The binder covers a mixed patch of charged and greasy side chains on a bacterial protein, the MJ1316 RNA cyclic group end recognition domain-containing protein. The patch spans a loop, neighbouring strands and a bit of helix. The binder is an antibody Fv, its heavy and light chains each numbered sequentially from the first residue.

Target: MIPIQDLLHRIRWDPEFGRGEFVIGYYDRVEHKIIRVQFREIAFPKDGPGVFELIDHEGQVHTIPLHRVRSVYKNGELIWHRE

Starting binder: VH: QVQLQQSGADLVRPGASVKLSCTASGFTFTKNLMHWVKQRPEQGLEWIGRIYPKNGDTKYAPKFQDKATLTADTSSNTAYLQLSSLTSEDTAVYYCGRFDDNDSWGQGTTLTVSS VL: DIVMTQSQKLMSTSVGDRVSITCKASQIVEDDVAWYQQKPGQSPKPLIYLASLRHTGVPDRFTGSGSGTDFTLTINNVQSDDLADYFCLQDDKEPYTFGAGTKLELK

Co-folded model of the target and the binder:
Amino acid sequence: MIPIQDLLHRIRWDPEFGRGEFVIGYYDRVEHKIIRVQFREIAFPKDGPGVFELIDHEGQVHTIPLHRVRSVYKNGELIWHRE
Amino acid sequence: QVQLQQSGADLVRPGASVKLSCTASGFTFTKNLMHWVKQRPEQGLEWIGRIYPKNGDTKYAPKFQDKATLTADTSSNTAYLQLSSLTSEDTAVYYCGRFDDNDSWGQGTTLTVSS
Amino acid sequence: DIVMTQSQKLMSTSVGDRVSITCKASQIVEDDVAWYQQKPGQSPKPLIYLASLRHTGVPDRFTGSGSGTDFTLTINNVQSDDLADYFCLQDDKEPYTFGAGTKLELK
Repeated sequence: MIPIQDLLHRIRWDPEFGRGEFVIGYYDRVEHKIIRVQFREIAFPKDGPGVFELIDHEGQVHTIPLHRVRSVYKNGELIWHRE
Repeated sequence: QVQLQQSGADLVRPGASVKLSCTASGFTFTKNLMHWVKQRPEQGLEWIGRIYPKNGDTKYAPKFQDKATLTADTSSNTAYLQLSSLTSEDTAVYYCGRFDDNDSWGQGTTLTVSS
Repeated sequence: DIVMTQSQKLMSTSVGDRVSITCKASQIVEDDVAWYQQKPGQSPKPLIYLASLRHTGVPDRFTGSGSGTDFTLTINNVQSDDLADYFCLQDDKEPYTFGAGTKLELK
């Protein structure tokens, strides 16, 4: 599998590959389970190339390191995974 | 603003038990792990364990497995550390806190175990 | 248990200097390392999380670096207010473990 950073870069900047619905599965250390979020719900901060941010329904920002990403789906198809 | 307000200093006798408290405000208590840390000058900082207040799930460092009990009261946003069978080794400052990007620490509770 | 080793217990420096405090993990901890500042009578103050990200309000003269096993906190342009104890923490695997600390003082 390619490095997760390269895949996410491709989703962001490749206009043909980046079309579609992408879902990221990451390990949540609080709930001790894989949580899935849509790619459009996350942000990539300028100052943290090894992380992404998401906002929960209470407005709190969560910073998730890329090493906790476990799966990526494109249009329901698993295209990347580890562990 | 985030606050973790810990109970005041305590002086107790060997063999007794004590229950230290940590009251949270400024964040959702039930959706954050609450960690406890022991500090002594010569032994440094030691992680005791953590509790998830949503469901009461706990994890302890092995050396504290038979010493510490963590509980939480979601109605009062308060986490508790109970220490049993106190000895002079339990004399320390105890902190509650969160880690990761939400890292925050209480002011600490000084426990003195003296005969 | 993962041992976090801060090999230097005391470092002497001067205002304006650049100081690097090191922390070595006994096994791989990814980027899950934090750095804390502690002054006498105070609780630890968070500086860095995920090895390199500064907490809000931390001056940019504090930088964290490293991954895997070797981690460094660098303080550029040391100020007198930076004189304190500095601890690393690994929070990759429970039980979480701290380094023994490095005291920074003026010479």

Binder residues are always labelled heavy or light. All structures and effects here come from computation, not experiment.

## Variant 1: heavy 50 and light 30

Heavy Arg50 hydrogen-bonds to target His32, and light Glu30 rests against target His67. Together, heavy Arg50→Pro and light Glu30→Asp are expected to lower affinity. The complex cannot be modelled reliably. Proline gives up the hydrogen-bonding side chain and aspartate shortens the reach, so either could be responsible.

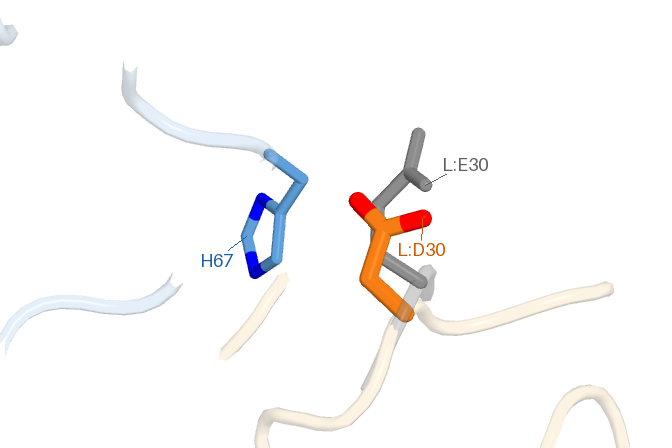
Light Glu30→Asp beside target His67, with the old side chain gray, the new one orange and the target blue. In every panel, a dashed line is a polar contact in that particular model; the text follows the consensus of the predictions, so the two can differ.

## Variant 2: light 50 and 91

Light Leu50 lies against target Pro65, while light Asp91 holds target Arg29 by a salt bridge and a backbone hydrogen bond. Carrying light Leu50→Met and Asp91→Ser, the binder is predicted to attach far less firmly. No dependable arrangement emerges. Losing the charge opposite Arg29 is a plausible cause, though the methionine may contribute.

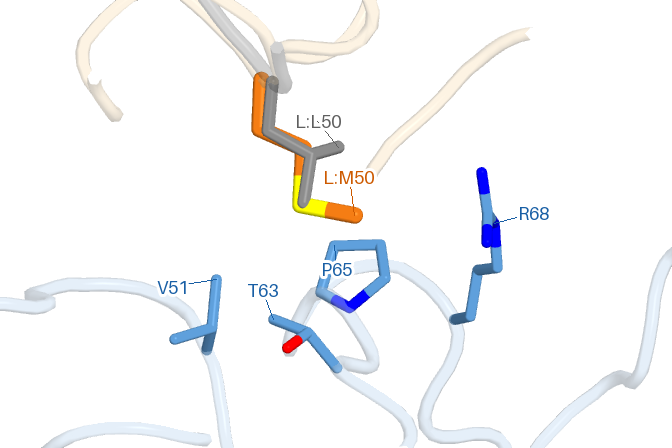
Light Leu50→Met with target Val51, Thr63, Pro65 and Arg68.

## Variant 3: heavy 52 and light 91

Heavy Tyr52 covers target Val30 and Glu31, hydrogen-bonding to the latter; light Asp91 pairs with target Arg29. I'd call heavy Tyr52→Glu with light Asp91→Leu a big loser for predicted binding. The binder's placement becomes uncertain. The pair puts an acid near Glu31 and removes one from Arg29, and either could hurt.

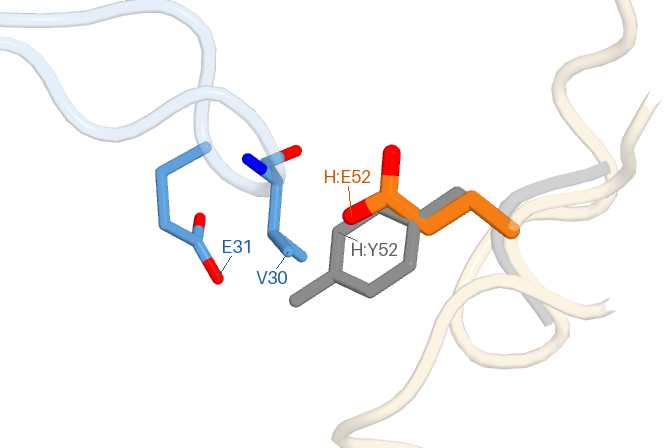
Heavy Tyr52→Glu with target Val30 and Glu31.

## Variant 4: heavy 33

Heavy Leu33 sits against target Val30. Against the current lead, still the starting design, heavy Leu33→Met likely loses badly on predicted binding. There is no trustworthy geometry to inspect. Both side chains are hydrophobic, so leucine's compact, branched shape may be what matters.

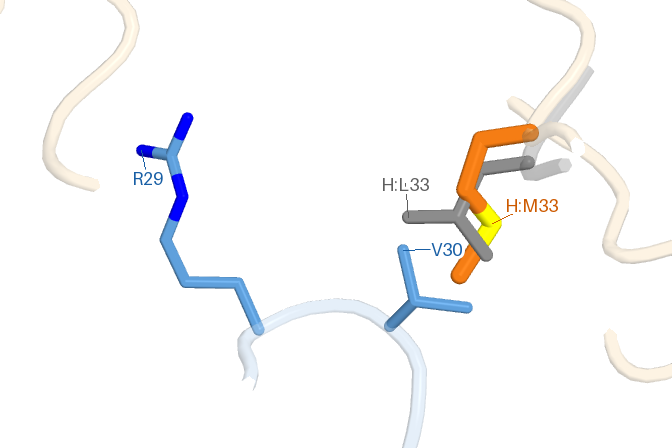
Heavy Leu33→Met with target Arg29 and Val30.

## Variant 5: light 31

Light Asp31 only grazes target His67. Light Asp31→Glu is expected to raise affinity, and this variant becomes the current lead. Glutamate also just brushes His67, but neighbouring light Asp32 gains a salt bridge to target Arg29. The benefit may therefore be indirect, through a small adjustment of the loop.

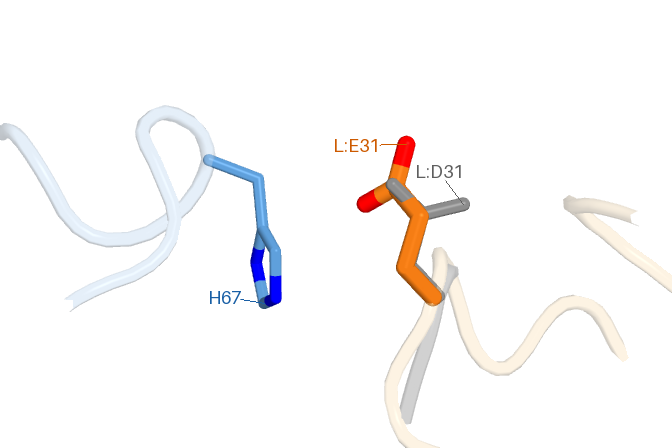
Light Asp31→Glu beside target His67.

## Variant 6: heavy 50 and 101

Heavy Arg50 bonds to target His32, and heavy Asp101 nestles against target Thr63, hydrogen-bonding to its backbone and side chain. With heavy Arg50→Lys and Asp101→Thr, the binder is predicted to hold much less firmly. The modelled complex is unreliable. Lysine keeps the charge but not arginine's bonding geometry, and threonine lacks the carboxylate; their effects cannot be separated.

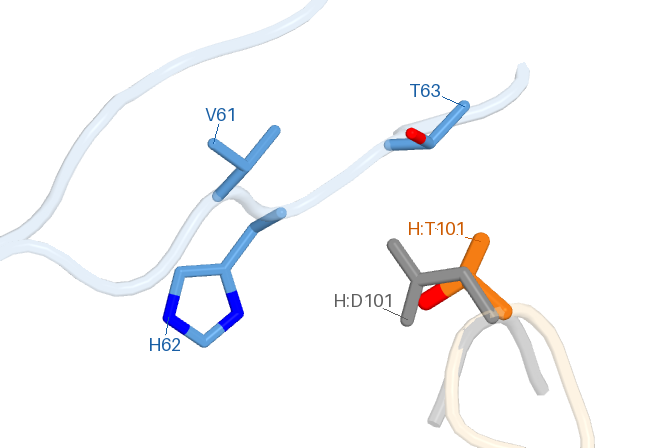
Heavy Asp101→Thr with target Val61, His62 and Thr63.

## Variant 7: heavy 99

Heavy Phe99 makes no consistent contact with the target. I'd call heavy Phe99→Leu a loser for computed binding. Leucine makes none either, and heavy Lys31 even picks up a hydrogen bond to target His57. The contacts do not explain the loss; perhaps the ring supports its own loop.

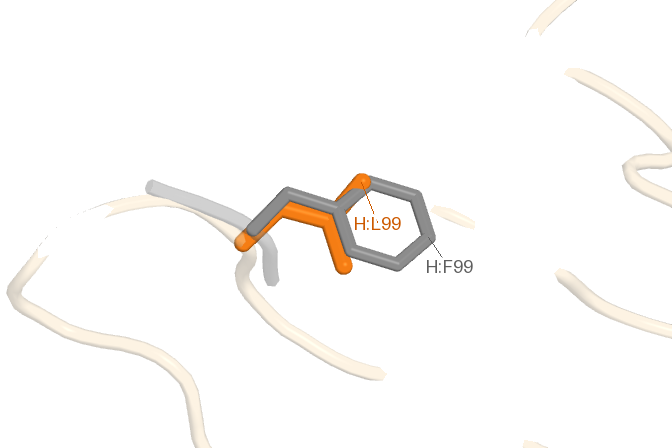
Heavy Phe99→Leu, with no target residue near enough to draw.

## Variant 8: heavy 52

Heavy Tyr52 lies across target Val30 and Glu31 and hydrogen-bonds to Glu31. Against the current lead, heavy Tyr52→Asp likely loses on predicted binding. Aspartate scarcely reaches Val30. It surrenders the ring's contacts, and its negative charge probably sits poorly near Glu31.

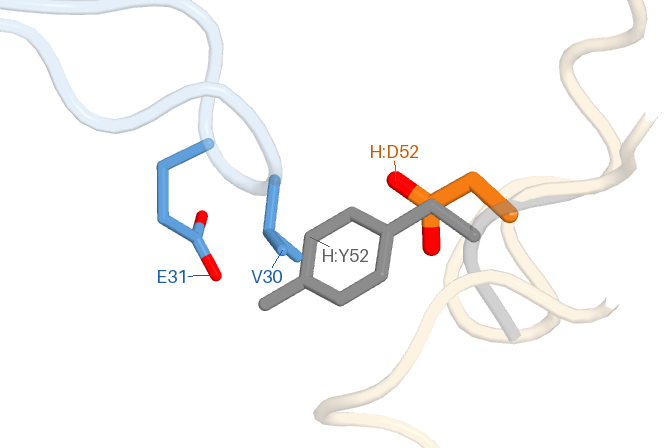
Heavy Tyr52→Asp with target Val30 and Glu31.

## Variant 9: heavy 52 and light 30

Heavy Tyr52 again starts on target Val30 and Glu31, and light Glu30 on target His67. Heavy Tyr52→Ile with light Glu30→His is expected to lower affinity.

The isoleucine touches target Val30 and His32 without hydrogen bonding, and the histidine stays against His67. Elsewhere, heavy Asp100 gains a salt bridge to target Arg68, light Asp32 settles against His67, and light Tyr96 bonds to target Arg29. Added contacts need not mean a better design: the lost hydrogen bond or the lost acid may outweigh them.

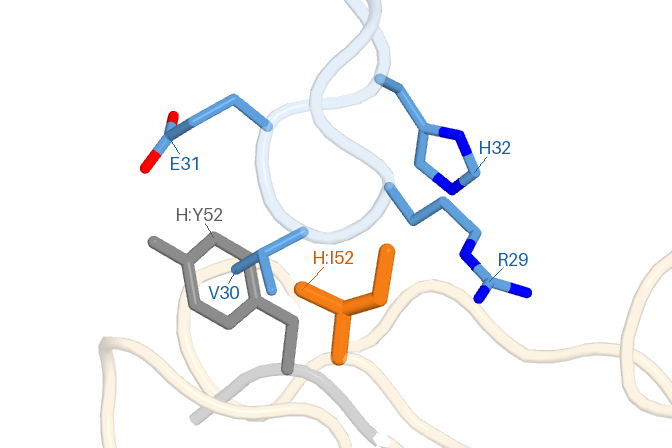
Heavy Tyr52→Ile with target Arg29, Val30, Glu31 and His32.

## Variant 10: heavy 50 and 54

Heavy Arg50 bonds to target His32, and heavy Lys54 forms a salt bridge with target Glu31. Carrying heavy Arg50→Asn and Lys54→Asn, the binder is predicted to attach far less firmly. Neither asparagine keeps a lasting contact. Short, neutral side chains apparently cannot do the work of these long, basic ones.

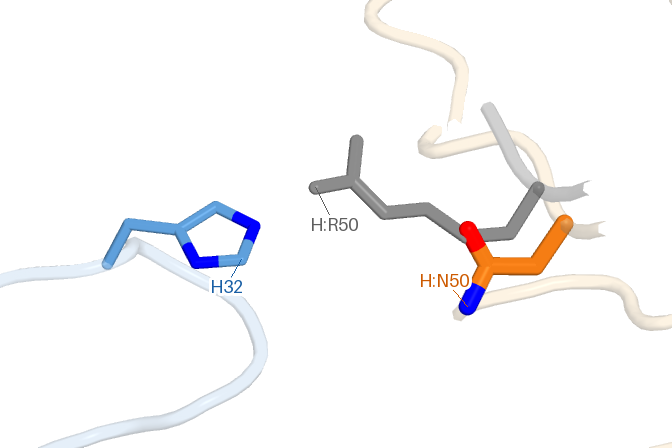
Heavy Arg50→Asn near target His32.

## Variant 11: light 32

Light Asp32 forms salt bridges with target Arg29 and Arg68 and hydrogen-bonds to target His67. I'd call light Asp32→Leu a major loser for predicted binding. The binder finds no convincing position. Leucine is similar in shape but can neither balance charge nor hydrogen-bond, so this basic site probably needs the carboxylate.

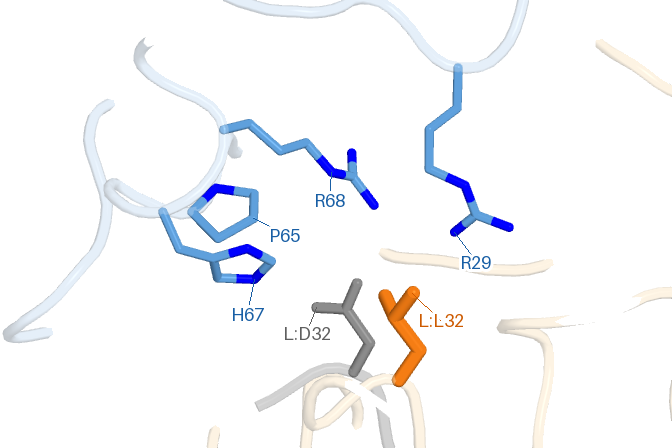
Light Asp32→Leu among target Arg29, Pro65, His67 and Arg68.

## Variant 12: heavy 52

Heavy Tyr52 still contacts target Val30 and Glu31. Against the current lead, heavy Tyr52→Asn likely wins on predicted binding, and it is carried forward. Asparagine hydrogen-bonds to the backbone of Val30, so the ring is dispensable. Compare aspartate, nearly identical in size: the amide can donate a hydrogen bond and brings no negative charge toward Glu31, which probably explains the difference.

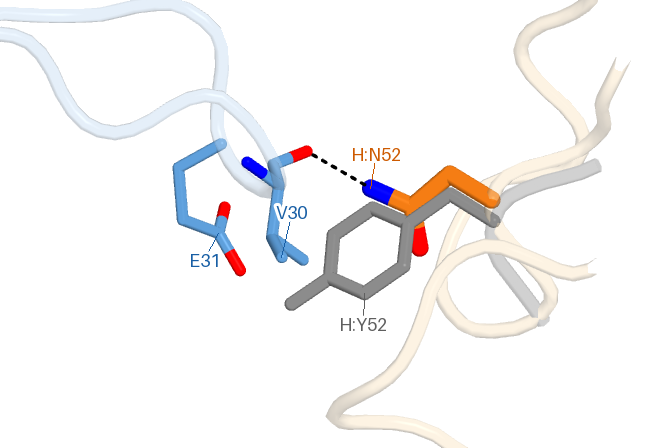
Heavy Tyr52→Asn with target Val30 and Glu31.

## Variant 13: heavy 50

Heavy Arg50 retains its hydrogen bond to target His32. Heavy Arg50→Ser is expected to lower affinity. Serine makes no stable contact, presumably because it is too short. Unlike the earlier paired replacements, this one shows that arginine here matters in its own right.

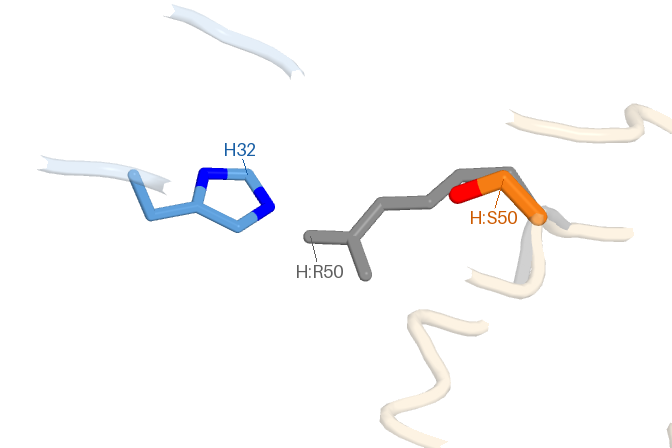
Heavy Arg50→Ser near target His32.

## Variant 14: heavy 54

Heavy Lys54 pairs with target Glu31. Carrying heavy Lys54→Tyr, the binder is predicted to attach less firmly. Tyrosine finds no lasting partner, and the salt bridge from heavy Lys31 to target Glu58 also disappears. The positive charge seems to help hold the heavy chain against these acids.

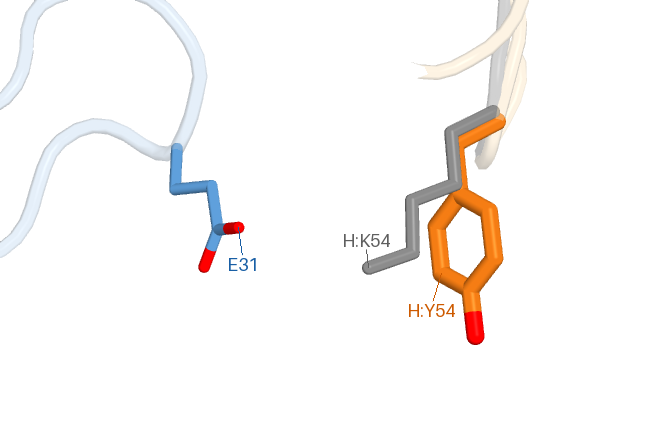
Heavy Lys54→Tyr near target Glu31.

## Variant 15: light 50 and 55

Light Leu50 touches target Pro65, while light His55 has no regular target contact. I'd call light Leu50→Ile with His55→Phe a winner for predicted binding, and both enter the current lead.

Isoleucine meets target Val51 and Thr63 as well as Pro65; phenylalanine stays off the target. Branching closer to the backbone may suit this largely nonpolar surface, but neither replacement is tested alone, so the credit belongs to the pair.

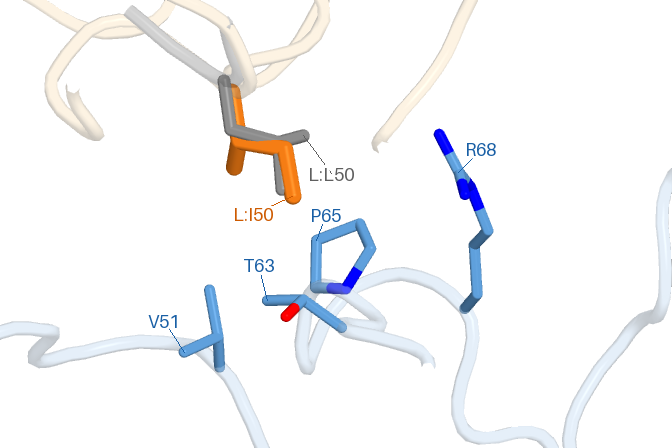
Light Leu50→Ile with target Val51, Thr63, Pro65 and Arg68.

## Variant 16: light 53

Light Leu53 leans on target Val51. Against the current lead, light Leu53→Gly likely loses by a wide margin on predicted binding. Glycine makes only a glancing contact with target Pro49. Removing the side chain probably uncovers hydrophobic surface and may loosen the loop.

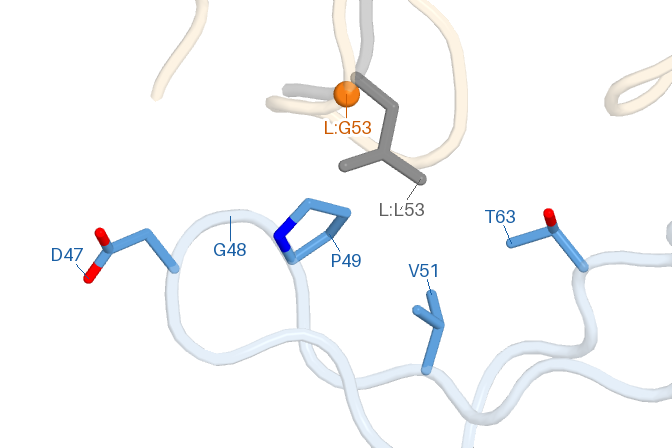
Light Leu53→Gly with target Asp47, Gly48, Pro49, Val51 and Thr63.

## Variant 17: light 96

Light Tyr96 lightly brushes target Arg29. Light Tyr96→Gly is expected to lower affinity. Glycine loses even that touch. So faint a contact hardly explains the result; the ring may also brace the junction between the heavy and light chains.

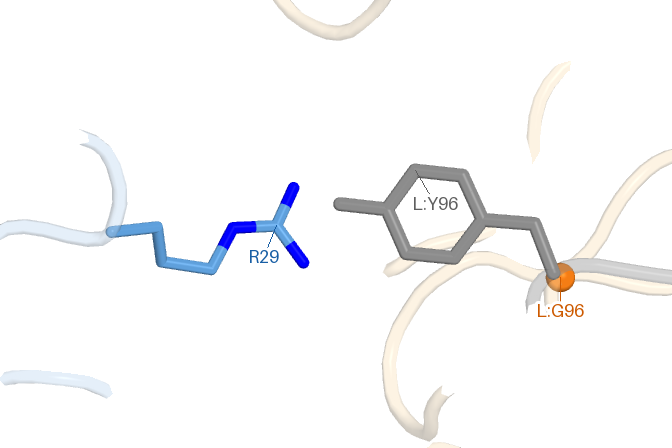
Light Tyr96→Gly near target Arg29.

## Variant 18: heavy 57 and light 49

Heavy Asp57 skims target His32, and light Tyr49, a framework residue, presses on target Thr63. With heavy Asp57→Glu and light Tyr49→Asn, the binder is predicted to hold far less firmly. Neither new residue keeps a contact, and light Asp32 no longer sits snugly against target His67. Losing the ring is the more obvious suspect, but the glutamate cannot be excluded.

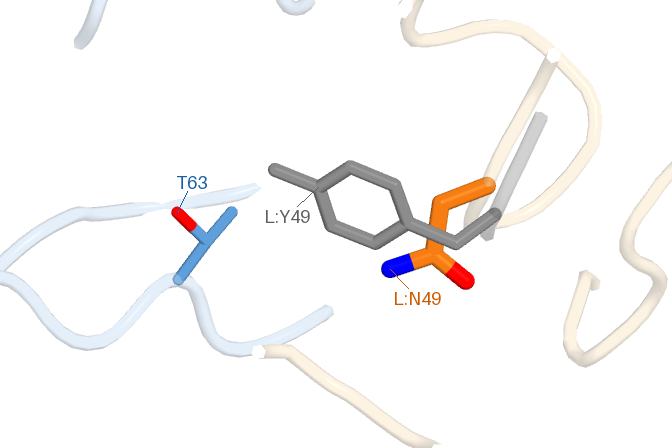
Light Tyr49→Asn near target Thr63.

## The final design

Variant 15 is the best overall, carrying heavy Tyr52→Asn and light Asp31→Glu, Leu50→Ile and His55→Phe. Its predicted binding is far better than the starting design's, with moderate confidence in the modelled interface.

Final binder: VH: QVQLQQSGADLVRPGASVKLSCTASGFTFTKNLMHWVKQRPEQGLEWIGRINPKNGDTKYAPKFQDKATLTADTSSNTAYLQLSSLTSEDTAVYYCGRFDDNDSWGQGTTLTVSS VL: DIVMTQSQKLMSTSVGDRVSITCKASQIVEEDVAWYQQKPGQSPKPLIYIASLRFTGVPDRFTGSGSGTDFTLTINNVQSDDLADYFCLQDDKEPYTFGAGTKLELK

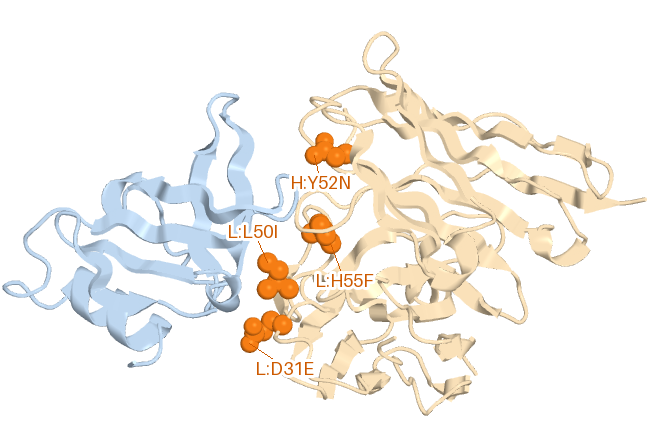
The final complex, with the target pale blue, the binder pale orange and side chains that differ from the start as orange spheres.

## What the target wants

The predictions favor acids facing target Arg29, His67 and Arg68. Light Asp32 has the most direct support, joined in the model by light Asp91 and heavy Asp100. Glutamate is preferred to aspartate at light 31.

Around target Val30, Glu31 and His32, they favor leucine at heavy 33, arginine at heavy 50, a small neutral amide at heavy 52 and lysine at heavy 54. Heavy Thr28 and Lys31 meet target Glu58, although neither is varied.

Over target Val51, Thr63 and Pro65, they favor hydrophobic cover from light Tyr49, Ile50 (tested with light Phe55) and Leu53, with heavy Asp101 bonding to the Thr63 backbone.

They argue against removing the acids opposite the arginines, placing an acid near target Glu31, shortening heavy Arg50 or stripping light Leu53. Even heavy Phe99 and light Tyr96, with little or no target contact, appear worth keeping.